The starting design is a nanobody against a TusA family sulfurtransferase from Maribrevibacterium harenarium, and it sits mainly on the target's strands.

Target: MVMLQTELEYDLLVDAREDRCPMPLLKAKLALAKCQPGQIICLMATDEGSLQDVPRYLDMVSHRLLEQAMVEDCCYFLIEKGVA

Starting nanobody: QVQLVESGGGLVQAGGSLRLSCAASGFTYSTYRMGWYRQAPGKEREFVAAINVRGGHTYYADSVKGRFTISRDNAKNTVYLQMNSLKPEDTAVYYCAVREISISGPPRFTDYWGQGTQVTVSS

Computed backbone of the complex, before any changes:
């Protein structure tokens, strides 16, 4: 049996696993500022405050949260740069 | 090797119920989301339902909300789709989907798809 598989791509990795609030969100904002619309960053964060701040921020802007995965106390966000 | 085995499909009259199962095995890395998609003849594959492995949060397409329930058995690594109040419009091949993340290097996100199980709802 051959399993069909596909990969979710991203353009830039933002490693904020050793940062505390507000640094993970700030690093994500800076990375998104360097992106063209449609490009995707992967943010890695562990800080509990930042895990709430990232989705909250994305609700207020045009960027799109594509994925949020929690593995071994690290959250992995895939965020697509929007137009504004 | 990765395997996704769907079961529980079949023929049912409108208003009836079916329960789909998908048993997942063989993953090297962390699976973090499991779900179901469906594809009717001549149409594109569409999202039906998903559940997060951690926390158990569920997501549903508008067309199935209130009729379908997704659930998961952690011990068996198996996801279920309870389909109630079935309509002819629900007729499709239903595919199990699993998302895996590898963290042994830069994060890699991979979707795996089952072969599908036919659900046919007659009038």
């Amino acid at each position: 049996m051959v399993m069909l598989q596909t990969e979710l791509e991203y353009d830039l990795l933002v490693d904020a696993r050793e940062d505390r609030c507000p640094m993970p969100l700030l690093k994500a904002k800076l990375a998104l500022a360097k992106c063209q619309p449609g490009q995707i960053i992967c943010l890695m964060a562990t800080d509990e405050g930042s895990l709430q701040d990232v989705p909250r921020y994305l609700d207020m802007v045009s960027h799109r949260l594509l994925e949020q995965a929690m593995v071994e106390d690290c959250c992995y966000f895939l965020i697509e740069k929007g137009v504004a | 090797q990765v395997q996704l085995v769907e079961s529980g499909g079949g023929l049912v009259q409108a208003g009836g119920s079916l329960r789909l199962s998908c048993a997942a095995s063989g993953f090297t890395y962390s699976t973090y989301r499991m779900g179901w998609y469906r594809q009717a003849p001549g149409k594109e594959r569409e999202f039906v339902a998903a559940i997060n492995v951690r926390g158990g949060h569920t997501y549903y397409a508008d067309s199935v909300k209130g009729r379908f329930t997704i659930s998961r058995d952690n011990a068996k690594n198996t996801v279920y789709l309870q389909m109630n109040s079935l309509k002819p419009e629900d007729t499709a091949v239903y595919y199990c989907a699993v998302r895996e993340i590898s963290i042994s290097g830069p994060p890699r996100f991979t979707d795996y798809w089952g072969q599908g199980t036919q659900v046919t709802v007659s009038s």

Residues are numbered sequentially along each chain, not by an antibody scheme. All structures and changes in binding described here come from computation, not experiment.

The binder's CDR3 and the framework after it run along the target's N-terminal stretch, with F109, D111 and W113 pairing backbone to backbone with target L8, T6 and L4. Binder P107, F109, I101 and I103 cover a largely hydrophobic patch around target Y76. Beside it, the acidic target residue E67 meets binder Y32, R33 and R99. This design is the current lead until a mutant displaces it.

The first mutant combines R33H in CDR1 with Y112H in CDR3 and is predicted to weaken binding greatly. Binder R33 forms a salt bridge with target E67, and Y112 lies against target Q5. Histidine is shorter than either and mostly uncharged, so it may replace neither well. The mutant cannot be placed reliably on the target, and either mutation could be responsible.

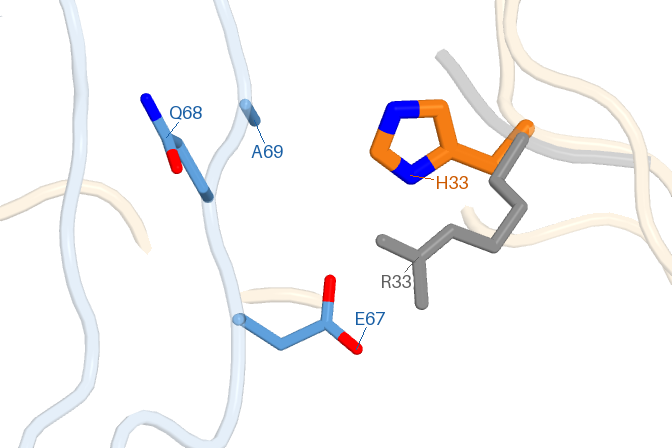
R33H laid onto the earlier design's pose near target E67, Q68 and A69, with the old side chain gray, the new one orange and target residues blue. Throughout, dashed lines are the polar contacts of just the one model drawn; only those that persist from model to model count as bonds in the text.

Y32W, in CDR1, comes out far behind in the prediction. The binder's tyrosine hydrogen-bonds to target E67 and rests against E67 and A69. Tryptophan is bulkier and lacks the hydroxyl, either of which might explain why no dependable pose emerges.

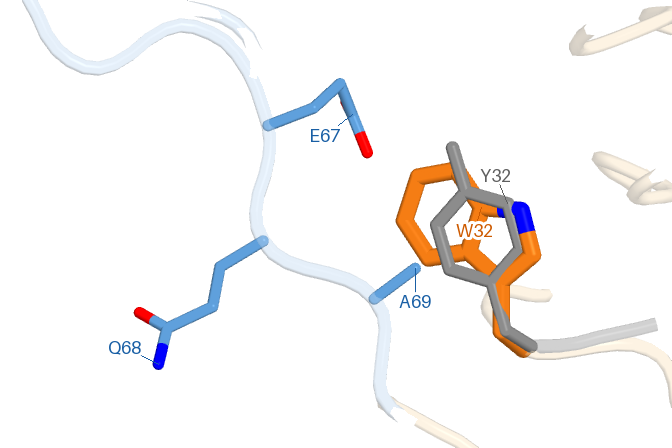
Y32W overlaid on the earlier pose, with target E67, Q68 and A69.

With Y112E, predicted binding is much weaker. The binder gives up the aromatic ring lying on target Q5 for a carboxylate, and its placement becomes uncertain. A broad ring probably covers this part of the target's strand better than a small charged group.

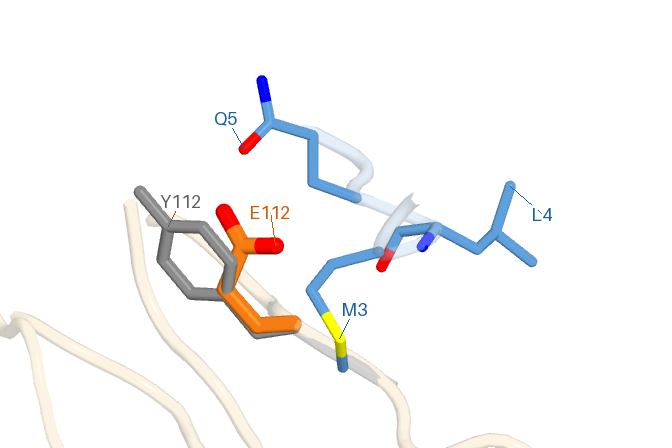
Y112E overlaid on the earlier pose, beside target M3, L4 and Q5.

I103V, in CDR3, leaves predicted binding essentially unchanged. Valine keeps the isoleucine's contact with target Y76 and also touches V71, while binder F109 loses touch with target Y10. Either branched hydrophobic residue seems to serve here, and the current lead keeps I103.

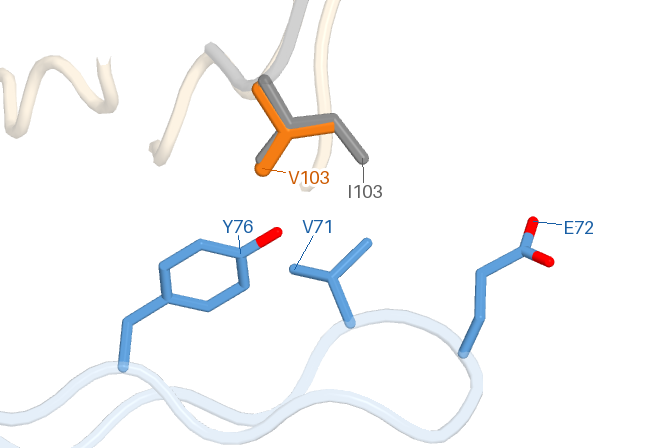
I103V with target V71, E72 and Y76.

F109H is predicted to weaken binding sharply. In the current lead, this CDR3 phenylalanine nestles among target L8, Y10, C42, Y76 and L78. Histidine offers a smaller, polar ring that is likely a poor match for such greasy surroundings, and the model finds no convincing pose for it.

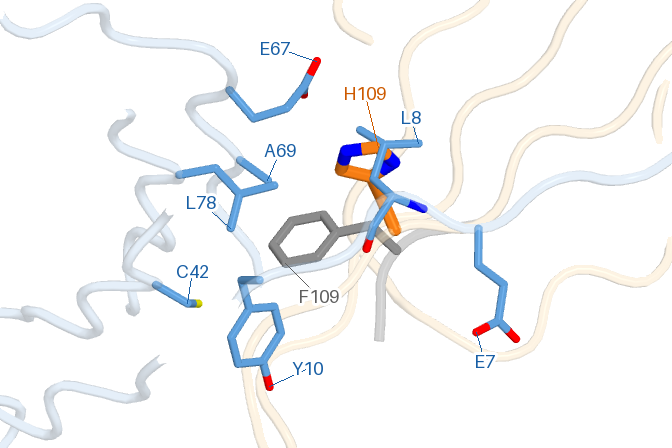
F109H overlaid on the earlier pose, among target E7, L8, Y10, C42, E67, A69 and L78.

The CDR3 pair I101V and R108N also falls far behind in the prediction. The first mutation trims a side chain that leans on target Y76, and the second removes the charge that pairs with target E7. The complex is too uncertain to show which matters more.

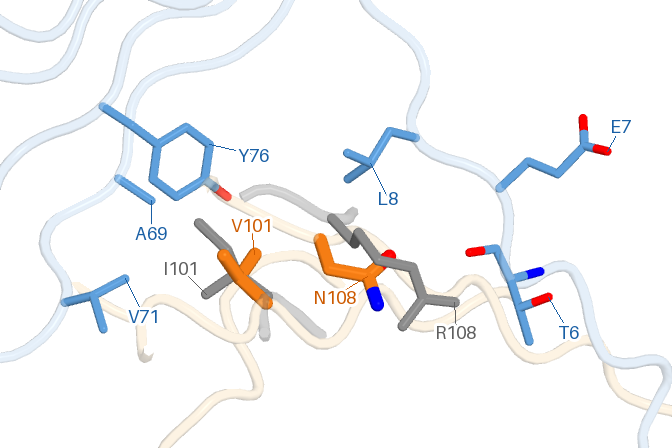
I101V and R108N with target T6, E7, L8, A69, V71 and Y76.

D111N, in CDR3, is predicted to strengthen binding and becomes the current lead. Asparagine preserves the backbone hydrogen bond to target T6 while removing a negative charge, which may be easier to accommodate near an acidic target surface. Elsewhere, binder R54 gains a hydrogen bond to the backbone of target E72, and binder R33 loses its salt bridge with E67.

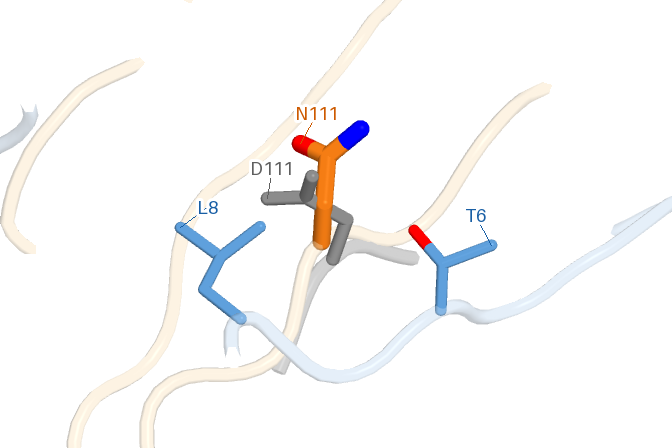
D111N with target T6 and L8.

R33S together with N111L comes out ahead in the prediction, and both mutations are carried into the current lead. Binder R33 was by now only grazing target E67, and serine makes no consistent contact. Leucine retains the backbone bond to target T6, and binder F109 now reaches E67 too. A nonpolar side chain may suit the neighborhood of target L8, but this mutant cannot divide the credit between its mutations.

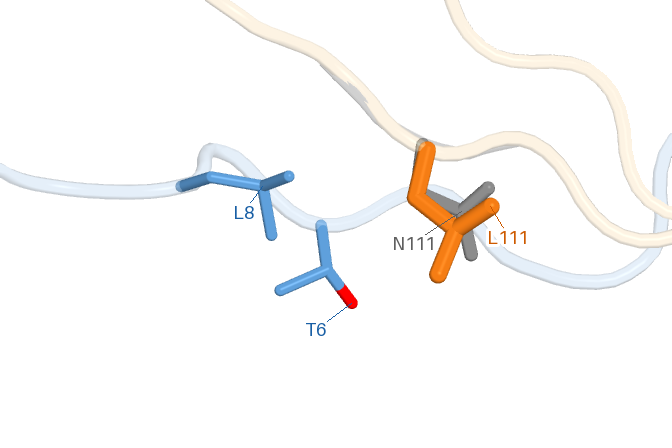
N111L with target T6 and L8.

Combining Y32N and I101L is predicted to weaken binding considerably. Asparagine still touches target A69 but loses the tyrosine's hydrogen bond to E67 and its contact with Q68. Leucine stays on target Y76 but lets go of A69. Binder S33 picks up a hydrogen bond to E67, yet the framework's contacts with target M1 and V2 disappear. Reach at 32 and shape at 101 could both matter.

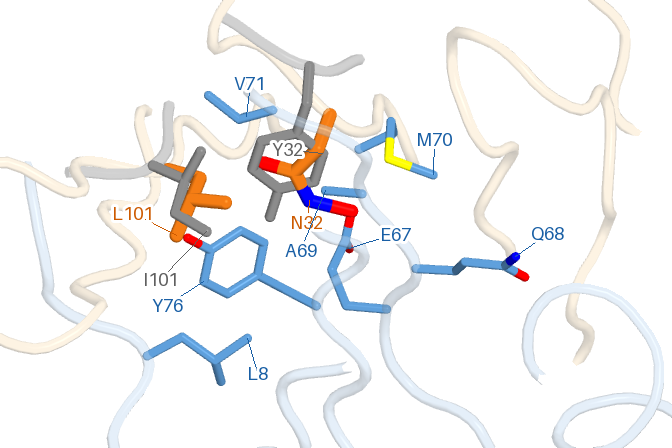
Y32N and I101L with target L8, E67, Q68, A69, M70, V71 and Y76.

L111Q lands well behind the current lead in the prediction. The backbone bond to target T6 survives, but binder V2 and Y112 both come off target V2, and binder L4 trades its backbone bond to target M1 for contact with M3. Leucine may help seat the target's N-terminus in a way polar glutamine does not, though the local contacts do not show how.

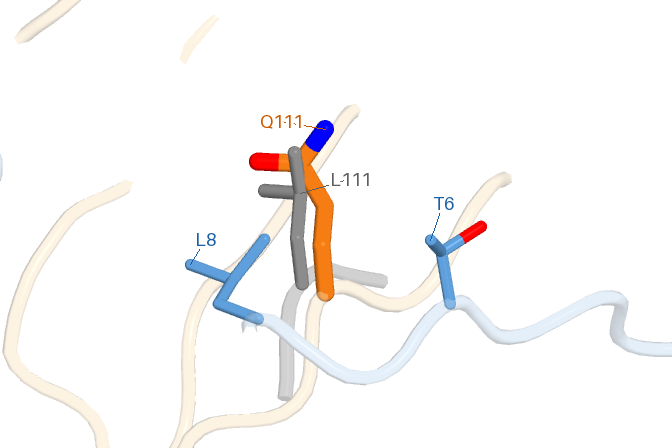
L111Q with target T6 and L8.

For Y32F with L111D, the prediction is much weaker binding. Phenylalanine lacks the hydroxyl that bonds to target E67, and aspartate returns a charge to the binder strand that pairs with target T6. No reliable pose results, and this mutant alone cannot separate the effects.

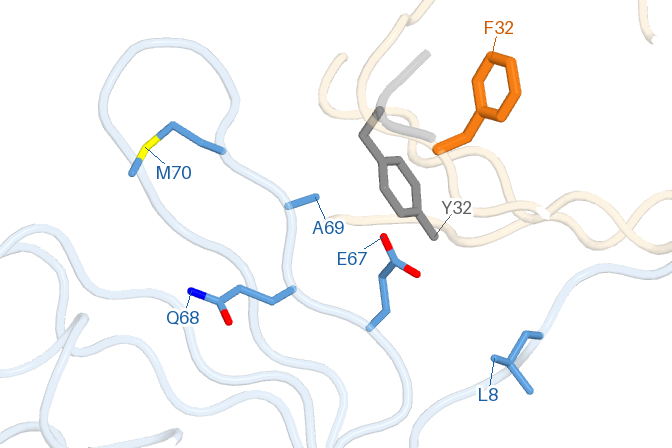
Y32F with target L8, E67, Q68, A69 and M70.

R54F in CDR2 and P107L in CDR3 together come out far behind in the prediction. Binder R54 lies on target M70 and hydrogen-bonds to the E72 backbone, a bond a phenyl ring cannot make. Binder P107 fits against target L13, C42, M44 and Y76, with its backbone bonded to Y10. Leucine is hydrophobic too, but may alter the loop's shape. The mutant's position on the target is unresolved.

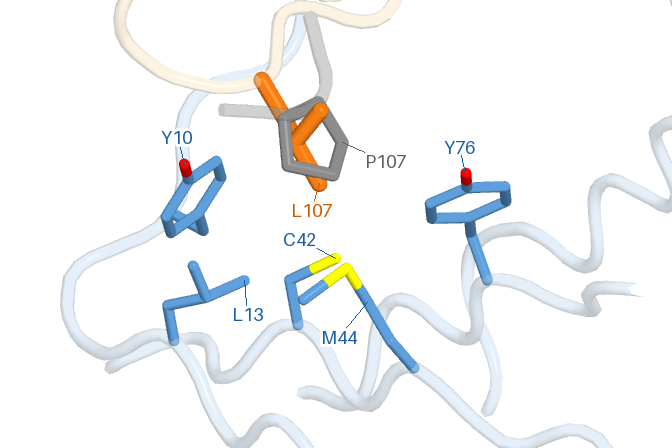
P107L with target Y10, L13, C42, M44 and Y76.

R54W with P107A, at the same positions, is likewise predicted to weaken binding severely, again without a trustworthy pose. Tryptophan removes the arginine's flexible, charged arm, while alanine offers the target less surface and the loop less rigidity than proline. Both mutants change both positions, so neither residue is shown to be essential on its own.

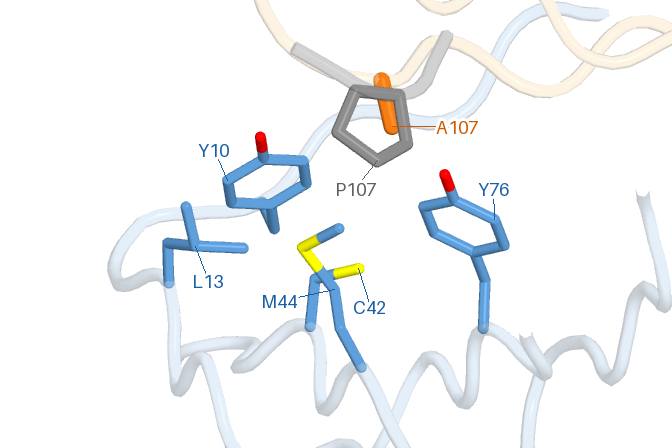
P107A with target Y10, L13, C42, M44 and Y76.

Y112T brings a large predicted loss of binding. In the current lead the tyrosine spans target V2 and Q5, whereas threonine holds on to neither. The binder shifts, its framework loses target M1 and V2, and S33 replaces Y32 as a hydrogen-bond partner of target E67. The large ring probably helps keep the target's N-terminus in place.

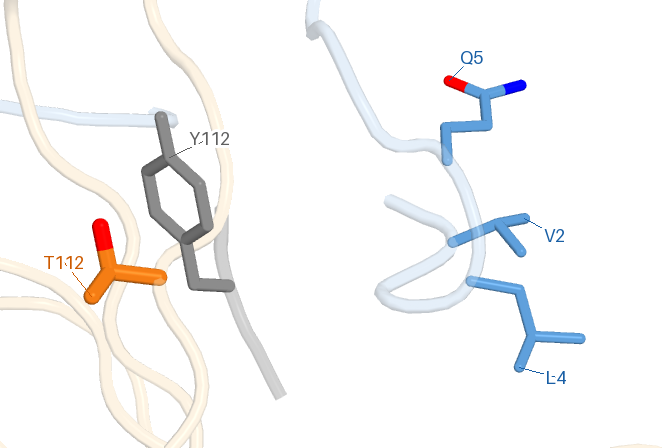
Y112T with target V2, L4 and Q5.

On its own, L111D comes out far behind in the prediction. The pose that held the backbone bond to target T6 is no longer dependable, so this mutation could account for the earlier Y32F and L111D result by itself. The starting design does hold a pose with D111, and differs from this mutant only in having R33. Aspartate may be tolerable only with that arginine's positive charge present.

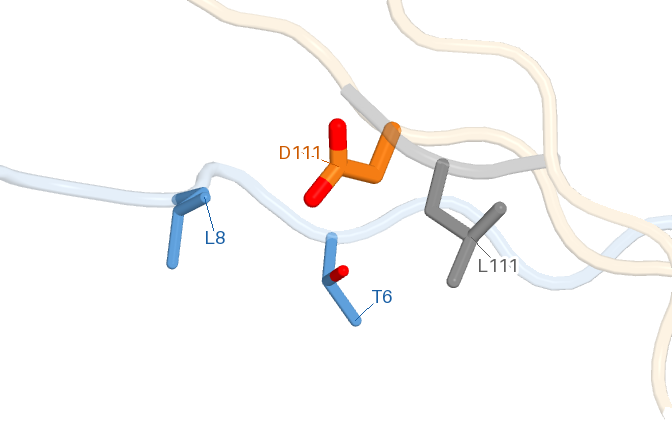
L111D with target T6 and L8.

R99H, in CDR3, is predicted to weaken binding markedly. The binder's arginine lies along target E67 and forms the remaining salt bridge to it. Histidine probably has neither the reach nor the charge to take over, and the mutant cannot be positioned with confidence.

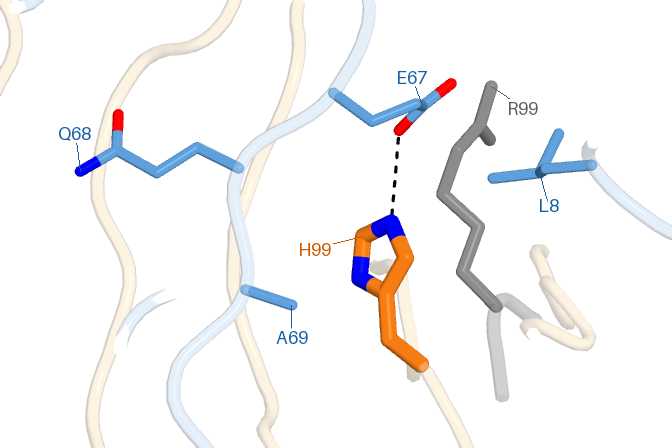
R99H with target L8, E67, Q68 and A69.

R99K comes out about level with the current lead in the prediction. Lysine keeps both the packing and the salt bridge with target E67, and binder L4 adds a contact with target V2. Set against histidine, this suggests that a long, positive side chain is what counts. R99 is retained.

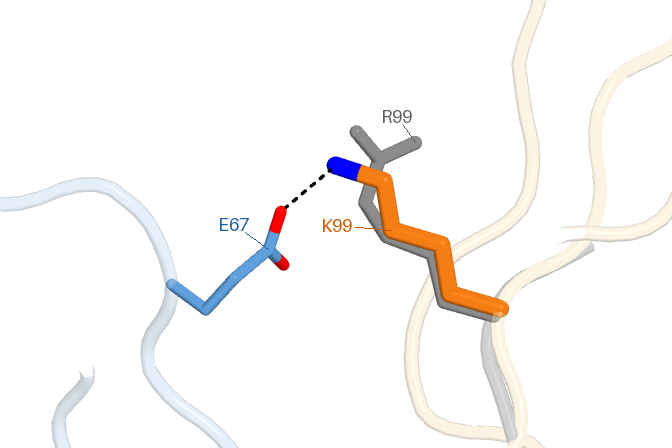
R99K with target E67.

Predicted binding drops steeply with Y112L. Leucine still touches target Q5, as binder T110 now does, but it misses target V2. The framework again loses target M1 and V2, and binder Y32 comes off Q68. Hydrophobicity alone seems insufficient without the tyrosine's length and flat face.

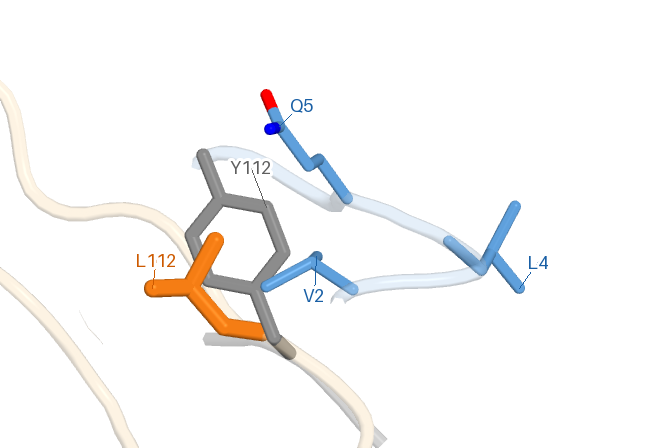
Y112L with target V2, L4 and Q5.

I101F finishes far behind in the prediction. The binder's isoleucine fits between target A69 and Y76, where a rigid phenyl ring may be too large. With no credible pose for the mutant, crowding remains an inference.

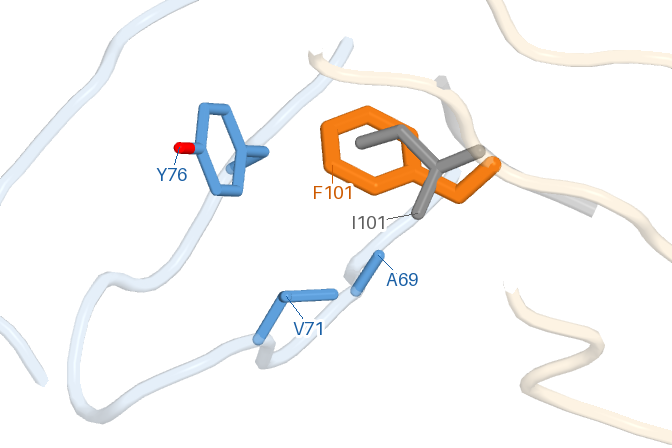
I101F with target A69, V71 and Y76.

The best design overall is the current lead, which differs from the start by R33S and D111L. It is predicted to bind far better than the starting design, although its modelled interface is only moderately confident.

Final nanobody: QVQLVESGGGLVQAGGSLRLSCAASGFTYSTYSMGWYRQAPGKEREFVAAINVRGGHTYYADSVKGRFTISRDNAKNTVYLQMNSLKPEDTAVYYCAVREISISGPPRFTLYWGQGTQVTVSS

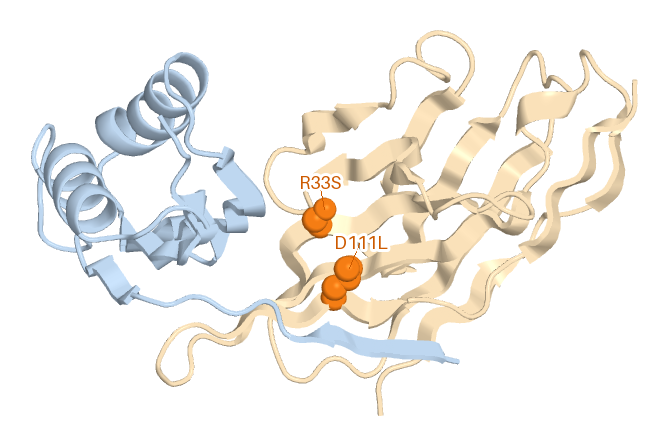
The whole final complex, with the target pale blue, the binder pale orange and the side chains that differ from the start as orange spheres.

The predictions favor a binder that pairs its backbone with the target's N-terminal stretch, through positions 109, 111 and 113, and covers the hydrophobic patch beside it. They prefer phenylalanine to histidine at 109, among target L8, Y10, C42, Y76 and L78. Around target Y76 they favor compact, branched side chains: isoleucine rather than phenylalanine at 101, and isoleucine or valine at 103. Along the paired strand, they favor leucine at 111, in combination with S33, and tyrosine at 112 to span target V2 and Q5. Aspartate or glutamine at 111 and smaller or acidic residues at 112 are best avoided.

At target E67, the predictions favor arginine or lysine at binder position 99, not histidine, supported by a hydrogen-bonding tyrosine at 32 rather than a bulkier tryptophan. A further salt bridge from position 33 appears dispensable with asparagine or leucine at 111. Binder P107, on the hydrophobic patch, and R54, on target M70 and E72, are sensible to keep, though the evidence for them comes only from paired mutations.